# Editing a helical minibinder against a Burkholderia CBS domain protein

The starting design was a 66-residue minibinder whose three helices lay against a largely helical patch on its target, a CBS domain protein from Burkholderia.

Target sequence: MQRISQIMSRNVVRVAQHDSIHHAAQLMAAHDVVALPVCDGAEIVGIVTDRDIVTRVVAAGADGRTIVGDVASGPIVWCMEDDEIEVVRRQMAQLQVRRIPVISHERKLVGMVSIGDLATRCDVSERSAIGEVLDHLSQPS

Starting binder: MTREEYAEEIIRLAEEIFKHMGDDPNFEVFLEKLKEFLLKNPSDEEIRNQYELVVLLYELQRRREN

Binder Ile17, Phe18 and Met21, on the first helix, gathered around target Val54, while the second helix covered target Val58 and Ala59. The third helix laid Leu53, Leu56, Leu57 and Leu60 along the target, with polar contacts at either end.

Every structure and change in binding here was predicted by computation, not observed. Each trial was compared with the parent, the best design up to that point.

## Arginine in place of Gln61

Binder Gln61, on the third helix, had no lasting contact with the target. With arginine there, the design ranked better and became the parent. Arg61 formed a salt bridge with target Asp50, which binder Met21 and Leu57 now also touched. A long, positive side chain probably suited that acidic neighbour.

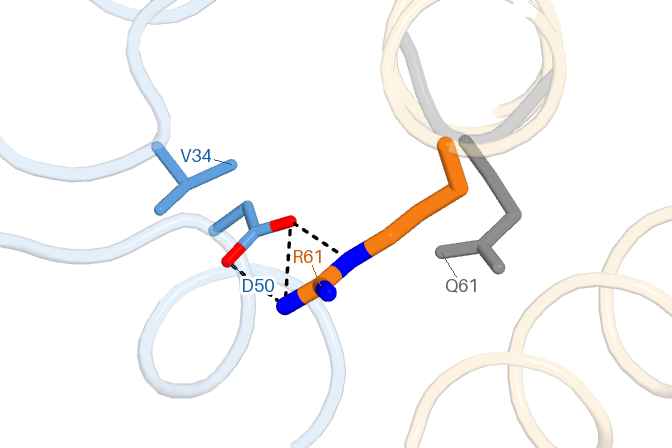
Arginine (orange) in place of binder Gln61 (gray), with target Val34 and Asp50 (blue). Each close-up shows one of several predicted models, with close polar atoms joined by dashes; the discussion ignores those that don't recur across predictions.

## Phenylalanine in place of Leu53, alanine in place of Leu57

Binder Leu53 nestled among target Ile21, Ile53, Val58 and Asp63, and binder Leu57 met target Asp50 and Ile53. Enlarging the first and trimming the second gave a design that ranked far worse. It could not be placed reliably on the target. The ring may have crowded its site, or alanine may have left a gap.

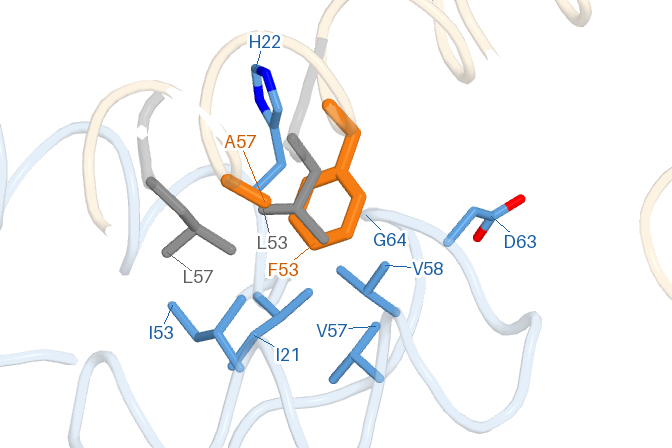
Phenylalanine and alanine in place of binder Leu53 and Leu57, with target residues including Ile21, Ile53 and Val58.

## Lysine in place of Leu53, tyrosine in place of Arg61

These edits changed the same enclosed leucine and the arginine paired with target Asp50. The variant ranked far worse, with no dependable bound arrangement. Putting a charge in a mostly hydrophobic site and losing the salt bridge were both plausible costs.

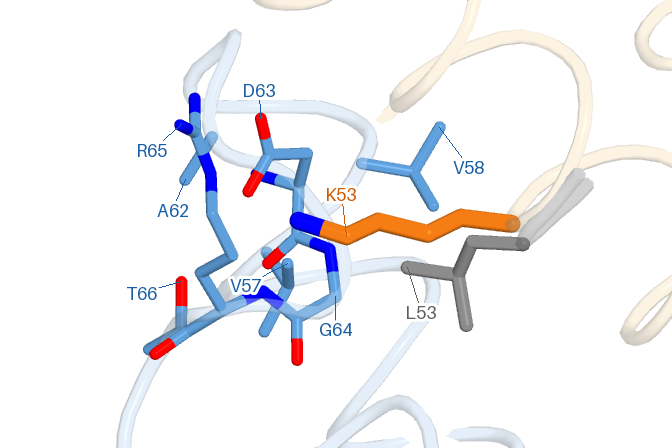
Lysine in place of binder Leu53, overlaid on the parent's pose, near target Val57, Val58 and Asp63.

## Alanine in place of Leu56, valine in place of Leu60

Binder Leu56 rested on target Ala25, and binder Leu60 reached target Met28, Asp32, Val34 and Asp50. The smaller pair ranked worse. The alanine still touched target Ala25, but the valine met only target Met28 and Ala29. Shorter side chains probably covered this surface less well, though their separate effects were unknown.

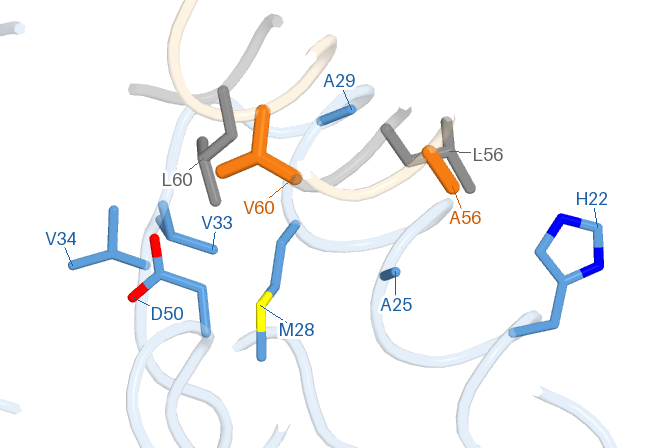
Alanine and valine in place of binder Leu56 and Leu60, with target residues including Ala25, Met28, Val34 and Asp50.

## Leucine in place of Asp23, glutamine in place of Arg64

Both edits fell in binder loops. Asp23 had no regular partner on the target. Arg64 made a salt bridge and a backbone hydrogen bond with target Asp32 and touched target Val34, but lay near the like charge of target Arg98.

The design ranked better, and both edits were carried forward. Leu23 settled against target Arg51 and Thr55, while Gln64 hydrogen-bonded to target Asp32 and stayed on Val34. Binder Phe18 gained target Val58 and Ala59, although binder Asp24 lost its salt bridge to target Arg51. Broader hydrophobic packing may have outweighed that loss, but neither edit was tested alone.

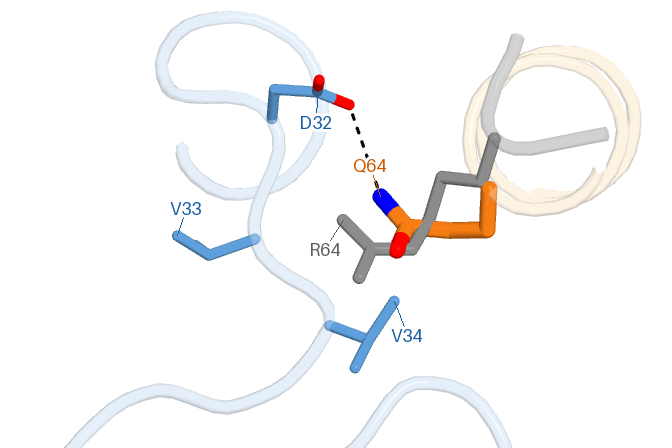
Glutamine in place of binder Arg64, with target Asp32, Val33 and Val34.

## Valine in place of Ala7

Binder Ala7 sat on the first helix, away from the interface. Valine there ranked far worse. It did not reach the target either, yet binder Phe30 lost target Val58, and binder Lys33 lost target Ala60 and Gly61. The bulkier, branched side chain may have disturbed how the binder's own helices fitted together.

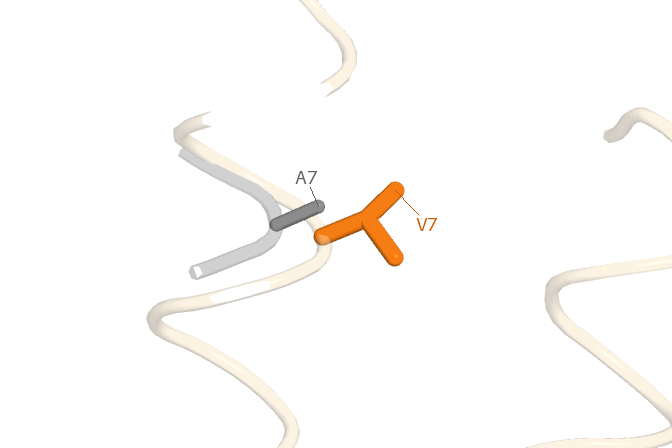
Valine in place of binder Ala7, with no target residue near enough to draw.

## Valine in place of Glu46

Binder Glu46, early in the third helix, only grazed target Arg65. The valine variant ranked worse. Val46 brushed target Asp63 and Arg65, while the binder's second helix gained contacts and its first lost some. These mixed shifts offered no clear explanation, though valine generally suits a helix less well than glutamate.

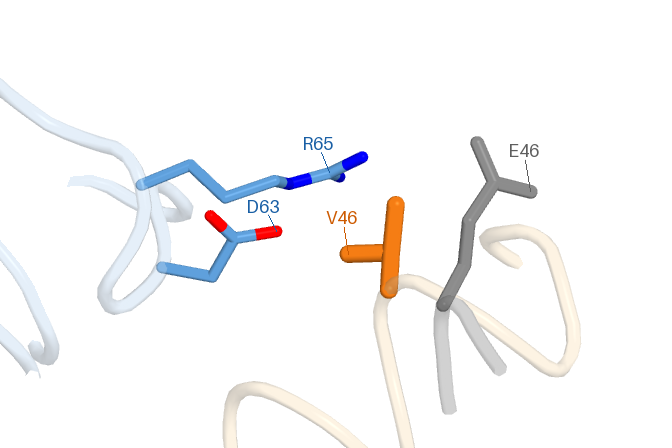
Valine in place of binder Glu46, with target Asp63 and Arg65.

## Methionine in place of Ile17, alanine in place of Arg61

Binder Ile17 leaned on target Val54, and binder Arg61 paired with target Asp50. Together, the replacements ranked far worse. Methionine kept the valine contact, whereas alanine made no consistent contact. The missing salt bridge was a natural suspect, but methionine could have contributed too.

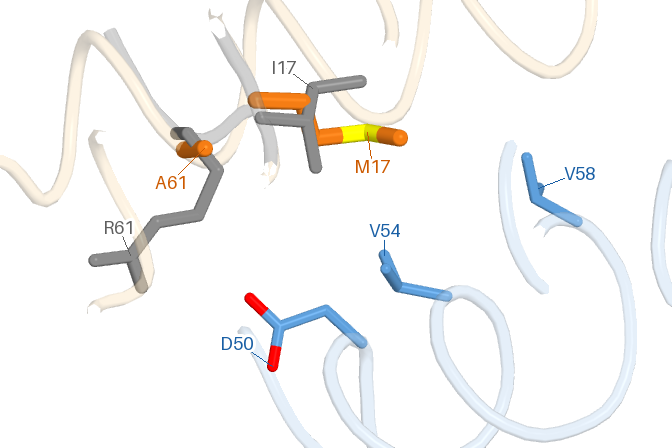
Methionine and alanine in place of binder Ile17 and Arg61, with target Asp50, Val54 and Val58.

## Leucine in place of Glu52

Binder Glu52 made only glancing contact with target His22. With leucine, the design ranked far worse. Leu52 found no stable partner, binder Phe18 lost target Val58, and binder Lys33 lost target Gly61. Such modest changes did not explain so large a drop.

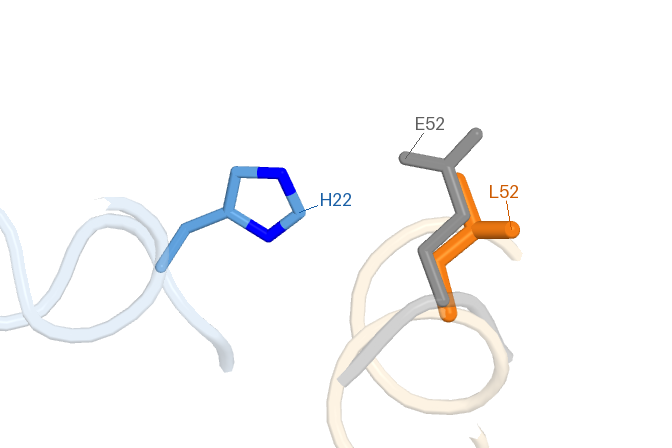
Leucine in place of binder Glu52, with target His22.

## Lysine in place of Gln50, isoleucine in place of Glu59

On the binder's third helix, Gln50 lay against target Asp63, while Glu59 had no persistent contact. This pair ranked better and became the new parent. Lys50 hydrogen-bonded to the backbone of target Gly61 and Ala62, and binder Asn49 picked up target Asp63. Lysine's amino group probably suited the carbonyl oxygens of that target loop. Ile59 gained no steady contact, but an indirect contribution remained possible.

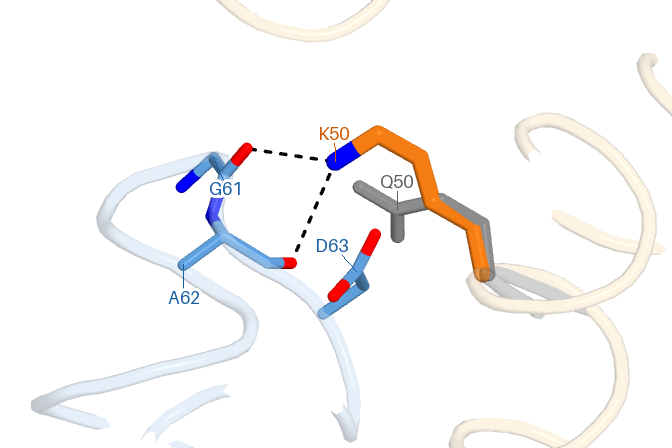
Lysine in place of binder Gln50, with target Gly61, Ala62 and Asp63.

## Asparagine in place of both Gly22 and Lys33

Binder Gly22 sat in a loop without engaging the target, and binder Lys33 lay over target Ala60 and Gly61. The variant ranked about the same, so the parent stayed. Asn22 remained unengaged, while Asn33 kept the packing and added hydrogen bonds to the backbone of target Ala59 and Ala60. Those bonds may merely have replaced bonds to water.

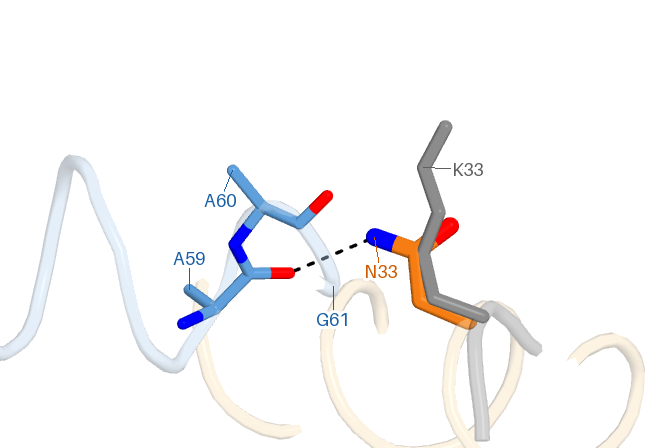
Asparagine in place of binder Lys33, with target Ala59, Ala60 and Gly61.

## Lysine in place of Gln64

In this parent, binder Gln64 touched only target Val34. Lysine left the ranking essentially unchanged and was not kept. It just skimmed that valine, suggesting that little depended on close packing at this end of the binder.

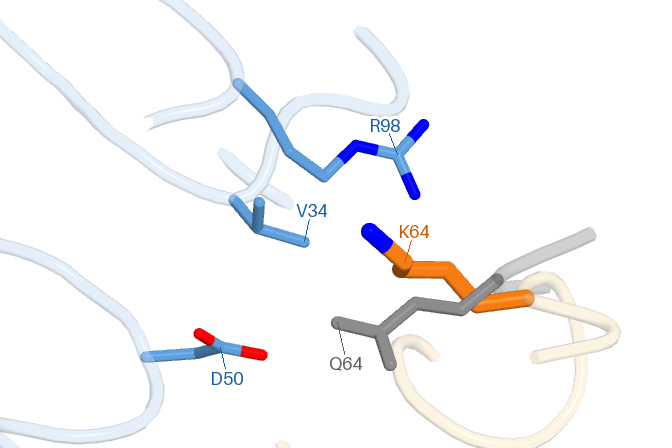
Lysine in place of binder Gln64, with target Val34, Asp50 and Arg98.

## Histidine in place of Leu56, lysine in place of Arg63

Binder Leu56 covered target Ala25 and Gln26. Binder Arg63 hydrogen-bonded to the backbone of target Ala29 and rested on target Asp32. The edited design ranked roughly level with the parent, which was retained. Both new residues reproduced the old contacts, so the site around binder position 56 seemed open enough for a polar ring.

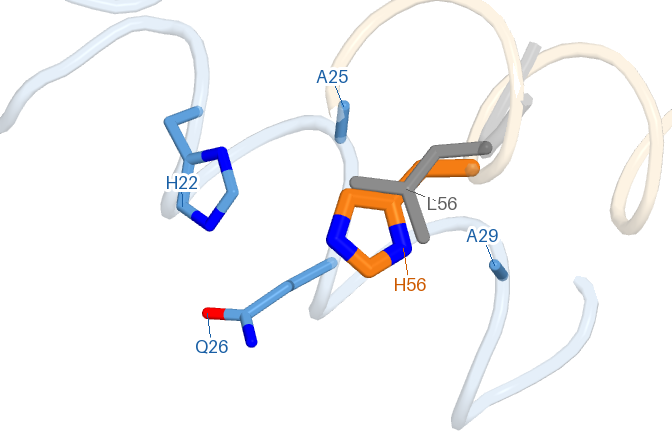
Histidine in place of binder Leu56, with target His22, Ala25, Gln26 and Ala29.

## Lysine in place of Arg63

Here the only change was to binder Arg63, the partner of target Ala29 and Asp32. The design ranked about the same and was set aside. Lysine made the same hydrogen bond and packing contact, suggesting that either long, positive donor could serve.

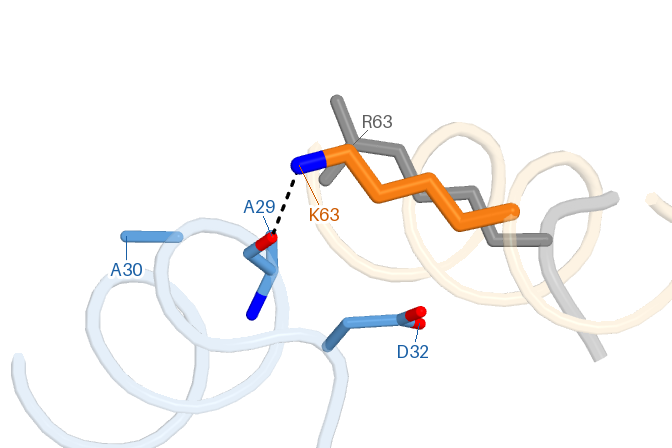
Lysine in place of binder Arg63, with target Ala29, Ala30 and Asp32.

## Valine in place of Ile17, lysine in place of Arg63

That lysine edit returned with a shortening of binder Ile17, which lay on target Val54. The ranking hardly moved, and the parent stood. Lys63 preserved the arginine's contacts, while Val17 only just reached the target valine. Isoleucine's extra carbon apparently contributed little.

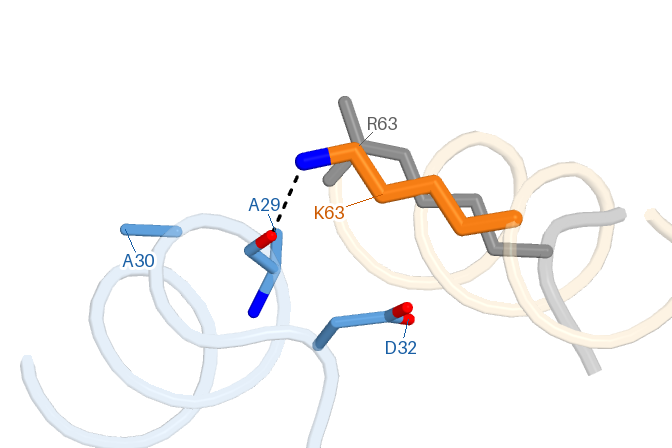
Lysine in place of binder Arg63, beside target Ala29, Ala30 and Asp32.

## Lysine in place of Asn49, tyrosine in place of Glu52

Binder Asn49 sat against target Asp63, and binder Glu52 brushed target His22. This variant ranked far worse. Its position on the target was too uncertain for contacts to explain the result. Both variants lacking Glu52 had fared badly, hinting that the glutamate mattered, although lysine could also have been responsible here.

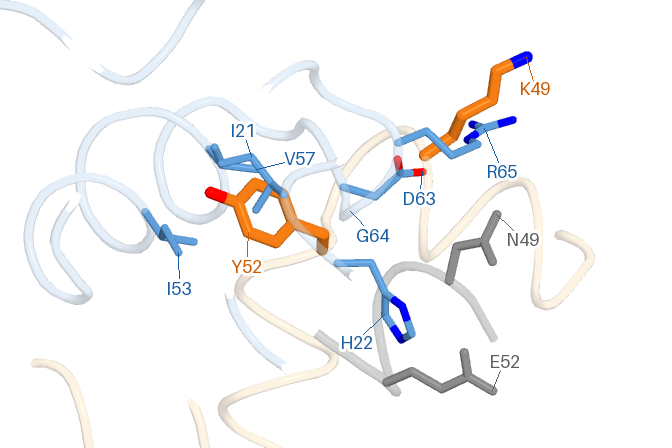
Lysine and tyrosine in place of binder Asn49 and Glu52, overlaid on the parent's pose, near target His22, Asp63 and Arg65.

## Glutamine in place of Lys50, tyrosine in place of Leu53

Binder Lys50 bonded to the backbone of target Gly61 and Ala62, while binder Leu53 sat among target Ile21, Ile53, Val58 and Asp63. The pair of edits ranked far worse and yielded no trustworthy pose. Earlier parents had docked with glutamine at position 50, so crowding by tyrosine seemed the likelier cause, though it was not isolated.

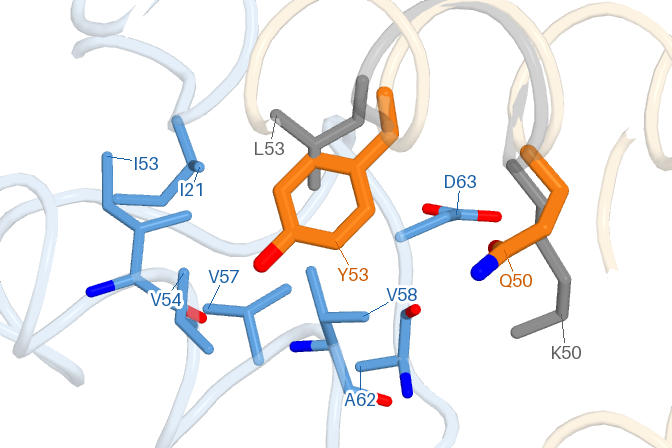
Glutamine and tyrosine in place of binder Lys50 and Leu53, overlaid on the parent's pose, near target Ile21, Ile53, Val58 and Ala62.

## Glutamine in place of Met21

Binder Met21 stretched across target Asp50, Arg51 and Val54, and its backbone hydrogen-bonded to that arginine. Glutamine, similar in length but polar, ranked far worse. It kept the backbone bond and added another hydrogen bond to target Arg51, but lost methionine's packing. Binder Leu60 also slipped off target Val34 and Asp50. The extra bond apparently could not replace nonpolar coverage.

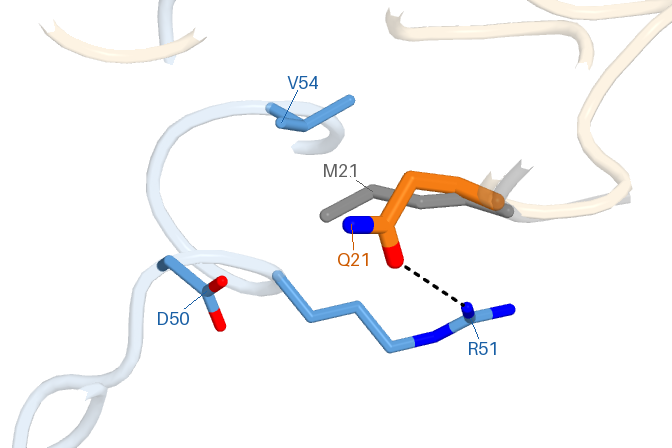
Glutamine in place of binder Met21, with target Asp50, Arg51 and Val54.

## Methionine in place of Phe18, threonine in place of Leu23

Binder Phe18 spanned target Val54, Val58 and Ala59, and binder Leu23 covered target Arg51 and Thr55. With both replaced, the design ranked far worse, and no reliable complex emerged. Losing the broad ring, the leucine or both probably left too little hydrophobic surface against this target helix.

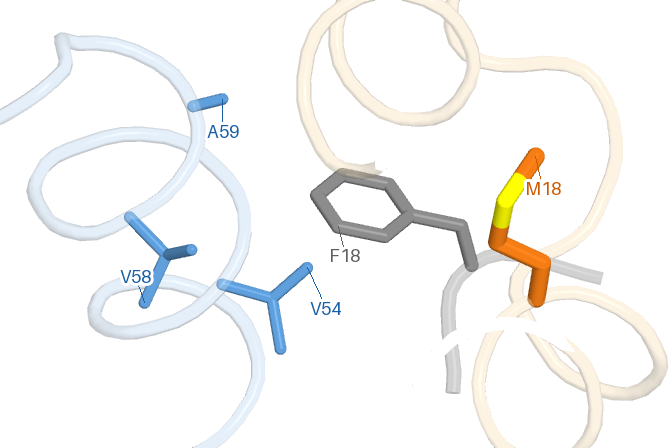
Methionine in place of binder Phe18, with target Val54, Val58 and Ala59.

## The edits carried forward

The best design carried leucine in place of Asp23, lysine in place of Gln50, isoleucine in place of Glu59, arginine in place of Gln61 and glutamine in place of Arg64. It ranked far better than the starting design, and its interface was predicted with confidence.

Final binder: MTREEYAEEIIRLAEEIFKHMGLDPNFEVFLEKLKEFLLKNPSDEEIRNKYELVVLLYILRRRQEN

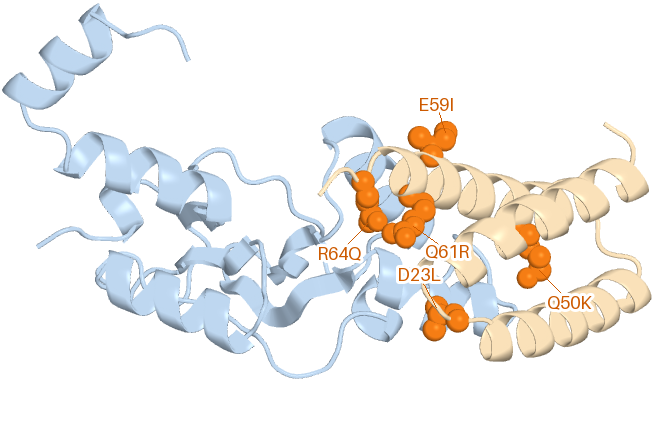
The final complex, with the target in pale blue, the binder in pale orange and side chains that differ from the start as orange spheres.

## What this target wanted from a binder

The predictions favored hydrophobic cover over the target helix running from Asp50 to Ala60. Binder Phe18, Met21, Leu23 and Phe30 supplied much of it, while binder Leu53, Leu57 and Leu60 extended it toward target Ile21, Met28 and Val34. Leucine appeared well matched to binder position 53: every aromatic or charged replacement ranked far worse, though each came with a second edit.

Around that core, the predictions favored long polar side chains: lysine at binder position 50 for the backbone of target Gly61 and Ala62, and arginine or lysine at 63 for the backbone of target Ala29. Arginine at 61 helped on its own, although its salt bridge to target Asp50 was not a steady feature of the final model. Binder positions 17, 22, 33, 56 and 64 tolerated some variation.

The predictions argued against trading binder Met21's packing for a hydrogen bond, shrinking Leu56 and Leu60 together, or reducing Phe18 and Leu23 together. They also favored keeping binder Ala7, Glu46 and Glu52. These had little or no contact with the target, yet making any of them more hydrophobic weakened predicted binding.